The binder in this run, an antibody Fv, covers a helix and a nearby loop on a DUF29 domain-containing protein from Oscillatoriophycideae. The helix offers mostly polar and charged side chains, while the loop is largely hydrophobic.

Target sequence: MGRSEKTAVKSLSLQITIHLLLYQFWTTERERNSNHWAAEMITFRVQLEDKLTTDLSKFLELELDNIYENARLIAEKKTGLKNLPIICPYSLTQILEKQWFPDTDNQ

Starting binder: VH: EVQLVESGGGLVQPGGSLRLSCAASGFTYKSRLTHWVRQAPGKGLEWVASIQLTYGYTYYADSVKGRFTISADTSKNTAYLQMNSLRAEDTAVYYCARAERSGGLAYWGQGTLVTVSS VL: DIQMTQSPSSLSASVGDRVTITCRASQSIEKQLAWYQQKPGKAPKLLIYSADILQSGVPSRFSGSRSGTDFTLTISSLQPEDFATYYCQQSYFFPLTFGQGTKVEIK

Predicted structure:
Amino acid sequence: MGRSEKTAVKSLSLQITIHLLLYQFWTTERERNSNHWAAEMITFRVQLEDKLTTDLSKFLELELDNIYENARLIAEKKTGLKNLPIICPYSLTQILEKQWFPDTDNQ
Amino acid sequence: EVQLVESGGGLVQPGGSLRLSCAASGFTYKSRLTHWVRQAPGKGLEWVASIQLTYGYTYYADSVKGRFTISADTSKNTAYLQMNSLRAEDTAVYYCARAERSGGLAYWGQGTLVTVSS
Amino acid sequence: DIQMTQSPSSLSASVGDRVTITCRASQSIEKQLAWYQQKPGKAPKLLIYSADILQSGVPSRFSGSRSGTDFTLTISSLQPEDFATYYCQQSYFFPLTFGQGTKVEIK
């Protein structure tokens, strides 16, 4: 069992990953919004940490490519950006780390 | 067994249309991009279009934008490339391809030839 | 758009030779670089993905490496079945782009 738990951790991981993409790549909005996006990511990461088990972490590793594909598509729709990485640029460790934020110099 | 099979190529006059198909088997089709890549005779590889199968988002090379439409029918595990307003420079072998995990295109069909000539 | 500049365009080599093909990206693509082999009348075959990871079933004489935006395919001891055209390809951003190819011919 655990379908409800799997859905919850996927949804939180999806939200974190969307915000990582906004933070890293939506440069025209970053100066205004980066603190808000960072705060939202920390909130989602705290909630995810509270739900995560060893089995759910393994589940997220297996699902990471699918979660990222959805996050990329949602971020493209939100931002109008066409140049988001096709392949997930984040490890699960990076997604989960509350104080980690991507380097913004690679624009 | 993972397979991609293209069909629908042929000879067509400039300004004409063709519809290519890429039938897939052995994949979890919903979670992956399907790509069309073409190769003109004696030339290199050129990406043409991609579709994200779950949500239907599409991406096109500038050279085909507005003339080609990529689509998919997930109930048939098949992607399509509708090619309109064909030009001589569209003459090529058309491959469909998919990545396994890492962006490398591990799976390719055999290709289908499109010839645009008077 | 990311240009992939591949060199040489062609080379002649003998069975047993060490062969090196290079590919340069016009901007950072991280490690999102693949190498393909193509024989006449056949679809391309993936050799290397993620710059340096050997695809399953590919002989160990093939290897890939990266230094910044410069990528190298090496065949340590050329075999008769290795006479083919080789392409690099980036999958970091749309549009997907390929190098122009390197034809490896028998001397």

Numbering is sequential along each chain. Binder residues are marked heavy or light, and unmarked residues are the target's. At the start, heavy CDR-H2 meets E69, N70, R72 and L73 on the helix, while light CDR-L3 lies along the loop from N83 to I86.

All structures and outcomes here are computed, not measured. Each trial mutates the best design so far, called the parent.

## Trial 1: Light 92 and 93

Q: Light Y92 rests on P85 and makes a backbone hydrogen bond with I86, while light F93 covers N83, L84 and P85. Do light Y92E and F93V together weaken or strengthen the grip?

A: They are predicted to weaken it greatly, so the parent stays. No reliable pose emerges. A charge beside the hydrophobic loop may be costly, but this trial cannot separate the mutations.

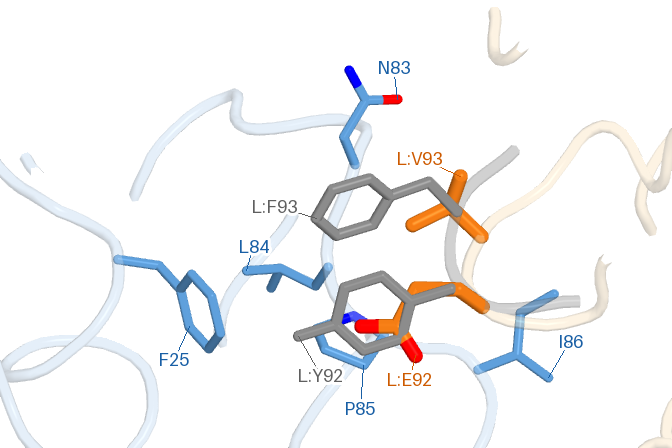
Light Y92E and F93V near N83 to I86, with old side chains gray, new ones orange and target residues blue. In every panel, a dashed line is a polar contact in that particular model; a bond that most other predictions lack is treated as absent in the text.

## Trial 2: Heavy 57 and 59

Q: Heavy Y57 leans on L73, and heavy Y59 hydrogen-bonds to R72. What happens with heavy Y57T and Y59H?

A: Predicted binding stays about level, and the parent remains. The threonine only grazes E69, and the histidine R72, suggesting that the original contacts contribute little here.

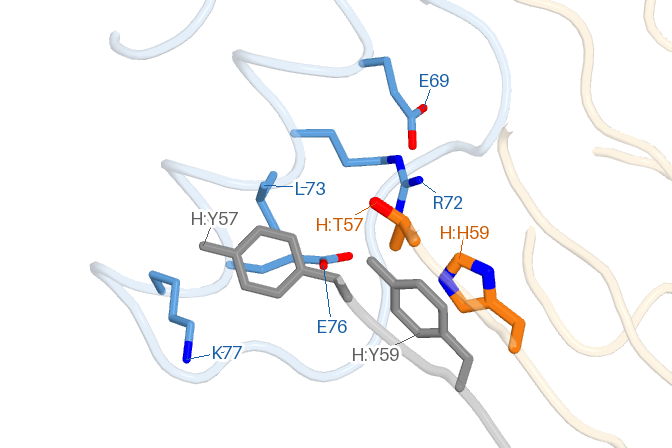
Heavy Y57T and Y59H beside E69, R72 and L73.

## Trial 3: Heavy 33 and light 30

Q: Heavy L33 brushes I86, and light E30 brushes N106. Should I worry about heavy L33E with light E30Q?

A: Yes, binding is predicted to worsen, and both are dropped. The pose is uncertain. One possible cause is placing a carboxylate near hydrophobic I86 and acidic E69.

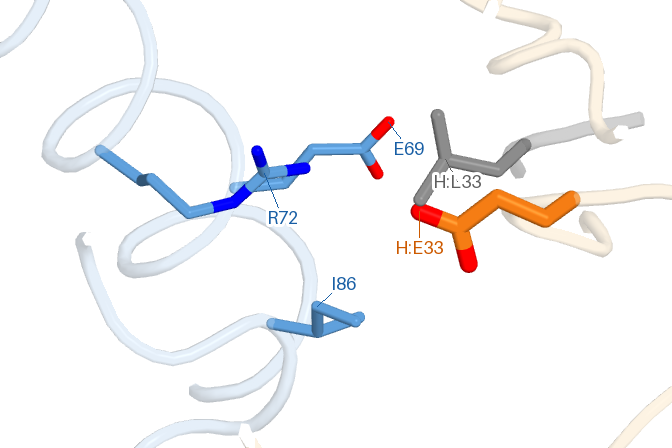
Heavy L33E near E69, R72 and I86.

## Trial 4: Light 91

Q: Light S91, in CDR-L3, has only glancing contact with I86 and I87. Is light S91Y likely to hurt the interaction?

A: No, it is predicted to help, and this becomes the parent. The tyrosine packs against I87, probably covering hydrophobic surface that serine cannot reach. Heavy R101 also gains a salt bridge with E61.

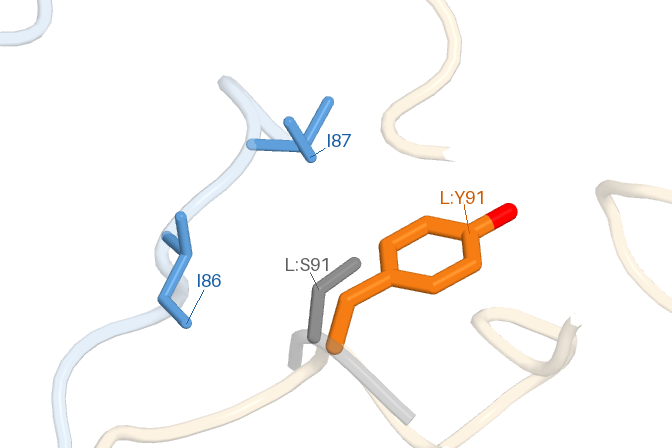
Light S91Y beside I86 and I87.

## Trial 5: Heavy 33 and light 93

Q: Heavy L33, in CDR-H1, skims E69 and I86, and light F93 lies across N83 to P85. Would heavy L33F with light F93V be an upgrade?

A: Yes, a predicted upgrade, and both carry forward. The phenylalanine settles on I86, while the valine keeps N83. Heavy R32 gains a salt bridge with E69 and a hydrogen bond to the I86 backbone, heavy Y55 reaches E69, and heavy R101 releases E61. Fuller coverage of I86 may help, though neither mutation is tested alone.

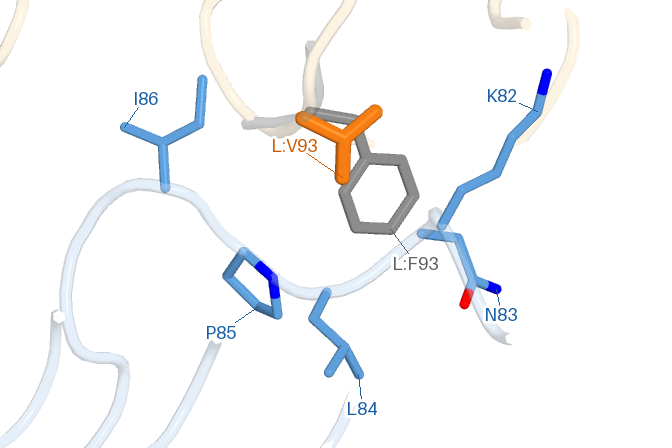
Light F93V along the loop from K82 to I86.

## Trial 6: Heavy 32 and 57, light 92

Q: Heavy R32 engages D65, E69 and the I86 backbone. Heavy Y57 contacts E69, N70 and L73, and light Y92 holds P85 and I86. Do heavy R32N, heavy Y57L and light Y92R loosen or tighten the grip?

A: They loosen it sharply in the model and are discarded. The asparagine bonds to the D65 backbone but loses the salt bridge, and the leucine merely grazes E69. Light R92 keeps the loop contacts and adds a bond to the N83 backbone. Losing the charge pair with E69 is one plausible cause.

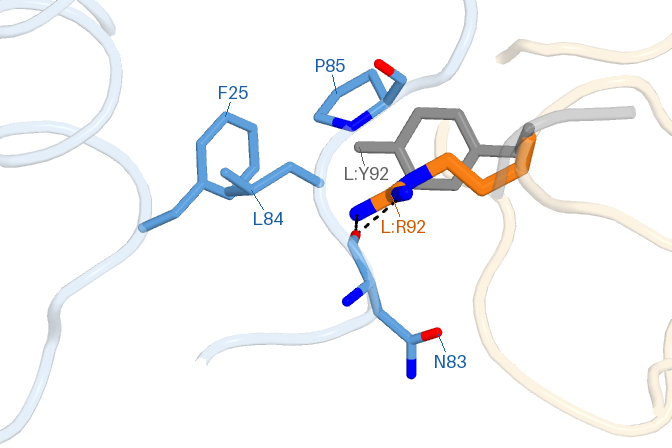
Light Y92R near F25, N83, L84 and P85.

## Trial 7: Heavy 33 and 102

Q: Heavy F33 sits against I86, and heavy S102, in CDR-H3, brushes I87. How does binding respond to heavy F33G and S102G?

A: Predicted binding deteriorates badly, so the parent stays. Heavy G33 has no lasting contact, heavy G102 still brushes I87, and heavy R32 shifts its salt bridge from E69 to D65. Removing the ring probably uncovers I86, and glycines may also make the binder's loops floppier.

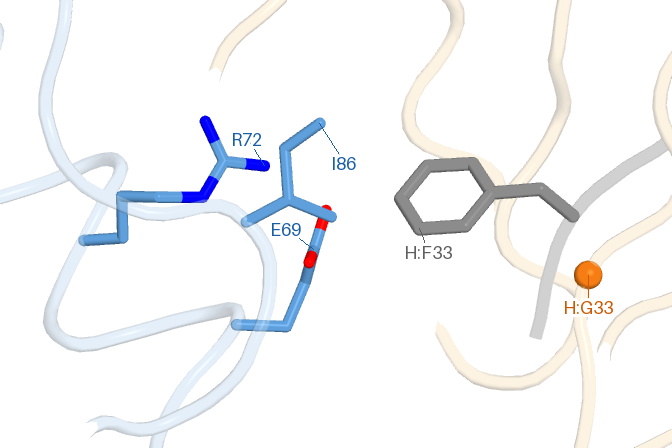
Heavy F33G near E69, R72 and I86.

## Trial 8: Heavy 103

Q: Heavy G103 only just reaches I87. Is heavy G103L cause for concern?

A: Yes, predicted binding is far worse, and the glycine stays. The leucine packs against I86 and I87, so the contacts don't explain the loss. Perhaps CDR-H3 needs glycine's small size or backbone freedom.

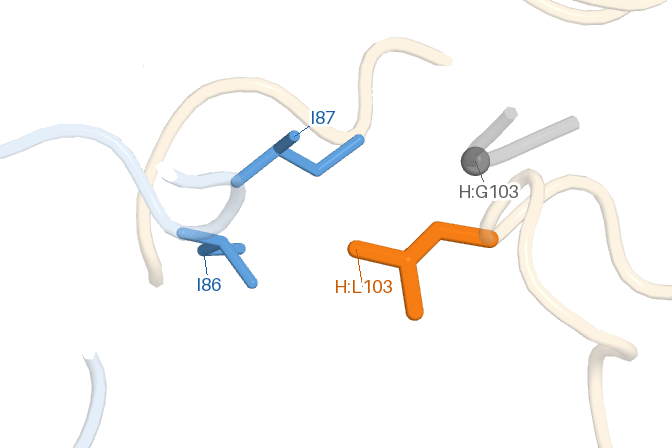
Heavy G103L beside I86 and I87.

## Trial 9: Heavy 55

Q: Heavy Y55 lies over N66, E69 and N70. Would heavy Y55S harm the interaction?

A: Yes, the model says it would, and the parent stands. Serine only skims L73. Neighbors rearrange, with heavy Q52 bonding to E69 and R72 while heavy T54 lets go of N66. The new bonds apparently cannot replace a ring lying across the helix.

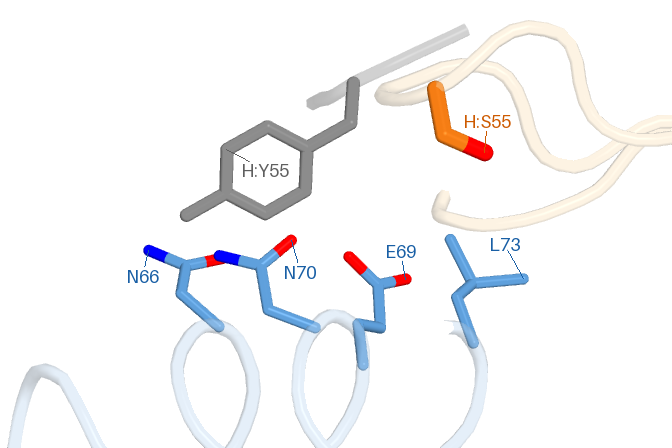
Heavy Y55S near N66, E69, N70 and L73.

## Trial 10: Heavy 52, 54 and 55

Q: Heavy Q52 presses on E69, heavy T54 hydrogen-bonds to N66, and heavy Y55 covers N66, E69 and N70. Suppose we swap in heavy Q52S, T54V and Y55F. Is that an upgrade?

A: Yes, by prediction, and all three join the parent. The serine hydrogen-bonds to E69, the valine grazes N66, and the phenylalanine keeps the ring's contacts without a hydroxyl. Heavy R32 trades its bond to the I86 backbone for one to N66. A short donor may suit E69, but the credit belongs to the set.

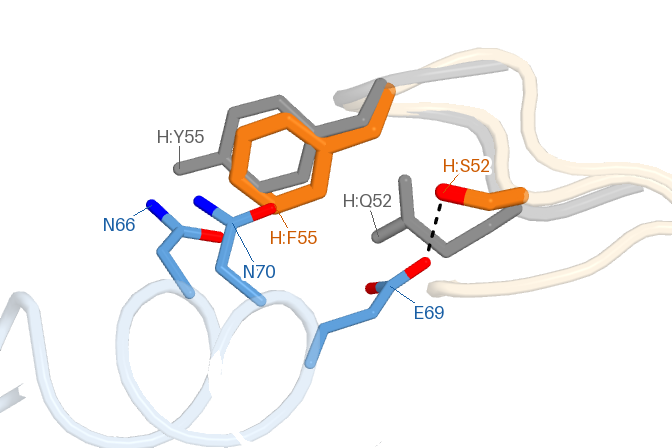
Heavy Q52S and Y55F beside N66, E69 and N70.

## Trial 11: Heavy 57

Q: Heavy Y57 touches E69 and L73 and hydrogen-bonds to N70. Does heavy Y57S weaken or strengthen the grip?

A: Neither: the modelled grip is essentially unchanged, and the parent is kept. Serine still meets L73, and heavy F55 now reaches it too, perhaps compensating. As in trial 2, this ring looks dispensable.

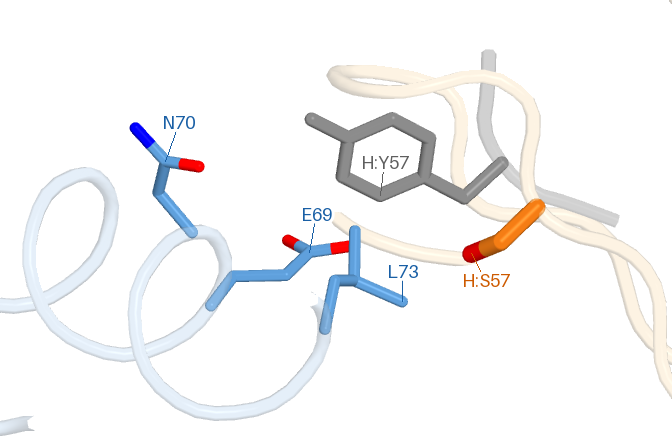
Heavy Y57S near E69, N70 and L73.

## Trial 12: Heavy 101 and light 94

Q: Heavy R101 now forms a salt bridge with D65, and light F94 rests on I86. What happens with heavy R101Y and light F94L?

A: Predicted binding falls steeply, and neither is kept. With no trustworthy pose, the blame could lie with the missing charge, the missing ring beside I86, or both.

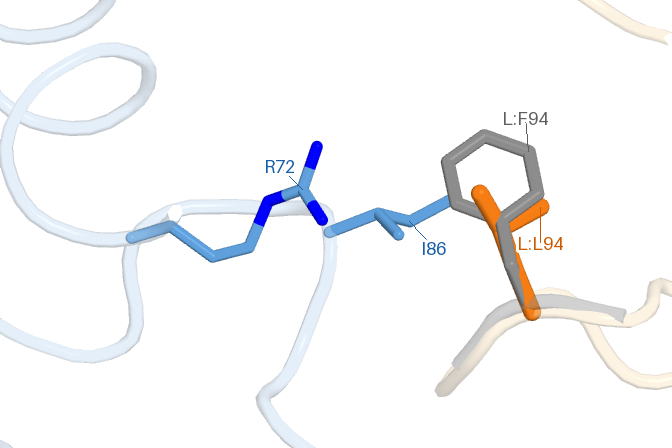
Light F94L near R72 and I86.

## Trial 13: Heavy 32 and 54, light 92

Q: Heavy R32 touches D65, bonds to N66 and pairs with E69. Heavy V54 grazes N66, and light Y92 holds P85 and I86. Should I be wary of heavy R32K, heavy V54A and light Y92F?

A: Yes, binding is expected to worsen, so the parent remains. The phenylalanine preserves the loop contacts and the alanine stays peripheral, but the lysine retains only D65. That suggests charge alone is insufficient, since arginine's broad guanidinium group can serve several partners at once.

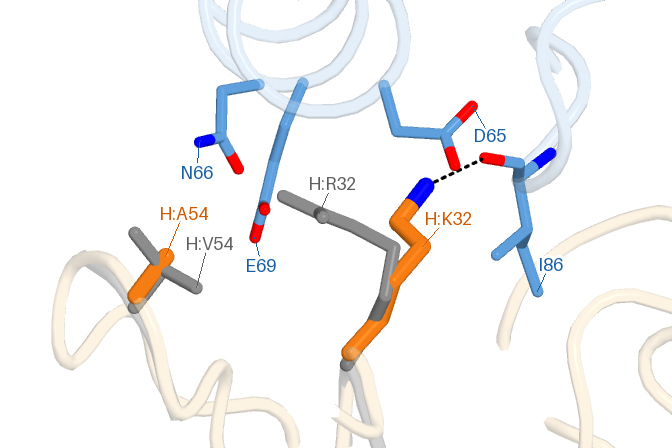
Heavy R32K and V54A near D65, N66, E69 and I86.

## Trial 14: Heavy 101

Q: Heavy R101 pairs with D65. Is heavy R101N likely to hurt?

A: Yes, it hurts in the prediction, and arginine stays. Asparagine finds no stable partner, and heavy R32 swaps its N66 bond for the I86 backbone. A short, neutral side chain probably cannot replace the salt bridge.

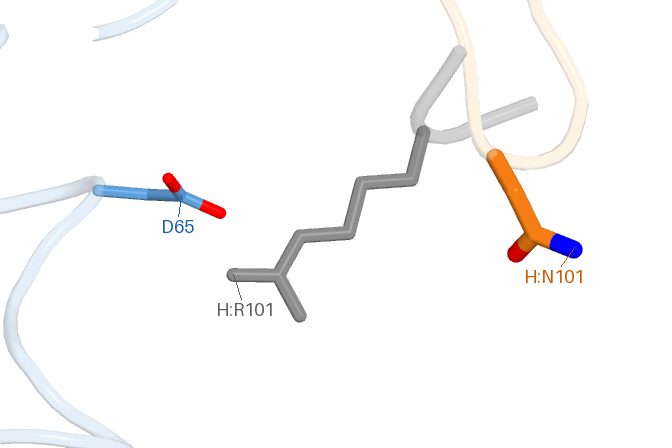
Heavy R101N near D65.

## Trial 15: Heavy 33, 59 and 103

Q: Heavy F33 covers I86, heavy Y59 bonds to R72, and heavy G103 brushes I87. Would heavy F33D, Y59N and G103N be an upgrade?

A: No, they are a large predicted downgrade and are set aside. Neither asparagine keeps steady contact, and the aspartate sits close to E69. Repulsion there would fit trial 3, though replacing heavy G103 may also contribute.

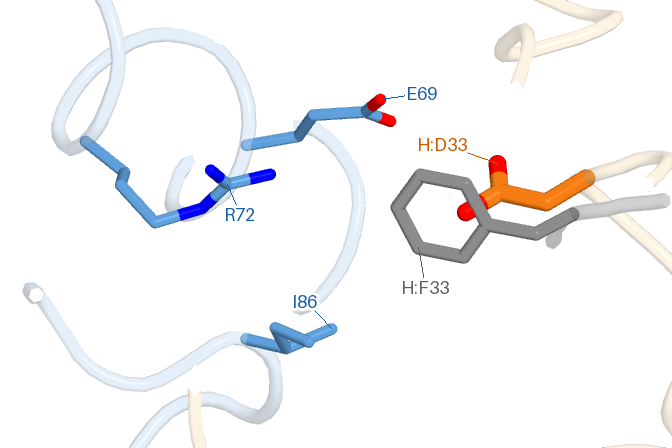
Heavy F33D near E69, R72 and I86.

## Trial 16: Heavy 52 and 54

Q: Heavy S52 hydrogen-bonds to E69, and heavy V54 skims N66. Do heavy S52A and V54I loosen or tighten the grip?

A: They are predicted to loosen it, so the parent holds. Alanine cannot make the E69 bond, a likely cost, and isoleucine still only skims N66. Heavy R32 also trades its N66 bond for the I86 backbone and approaches the like-charged R72.

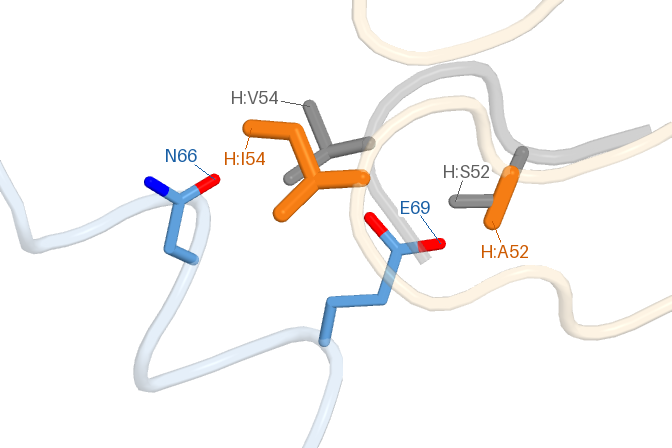
Heavy S52A and V54I beside N66 and E69.

## What this target wants

The best design comes from trial 10 and carries heavy L33F, Q52S, T54V and Y55F with light S91Y and F93V. Its predicted binding is far better than the starting design's, and its interface is modelled with confidence.

Final binder: VH: EVQLVESGGGLVQPGGSLRLSCAASGFTYKSRFTHWVRQAPGKGLEWVASISLVFGYTYYADSVKGRFTISADTSKNTAYLQMNSLRAEDTAVYYCARAERSGGLAYWGQGTLVTVSS VL: DIQMTQSPSSLSASVGDRVTITCRASQSIEKQLAWYQQKPGKAPKLLIYSADILQSGVPSRFSGSRSGTDFTLTISSLQPEDFATYYCQQYYVFPLTFGQGTKVEIK

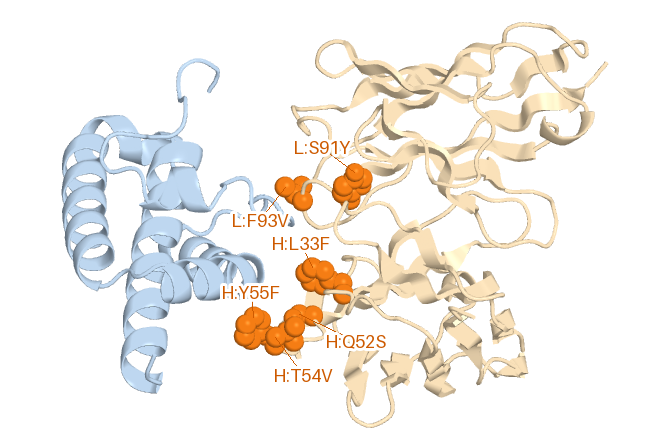
The final complex, with the target pale blue, the binder pale orange and side chains that differ from the start as orange spheres.

On the helix, the predictions favor arginines at heavy 32 and 101 to pair with E69 and D65, a small hydrogen-bond donor at heavy 52, and a ring at heavy 55 across N66, E69 and N70. Heavy 57 tolerates smaller residues, and heavy 59 appears to accept histidine.

On the loop, they favor aromatic cover: heavy F33 and light F94 on I86, light Y91 on I87, and light Y92 on P85, with its backbone bonded to I86. Valine suffices at light 93.

They disfavor acids or glycine at heavy 33, charges at light 92 and replacements for heavy R32, though that evidence comes from combined mutations. Single mutations argue more directly against serine at heavy 55, asparagine at heavy 101 and bulk at heavy 103, even when that bulk adds contact with the target.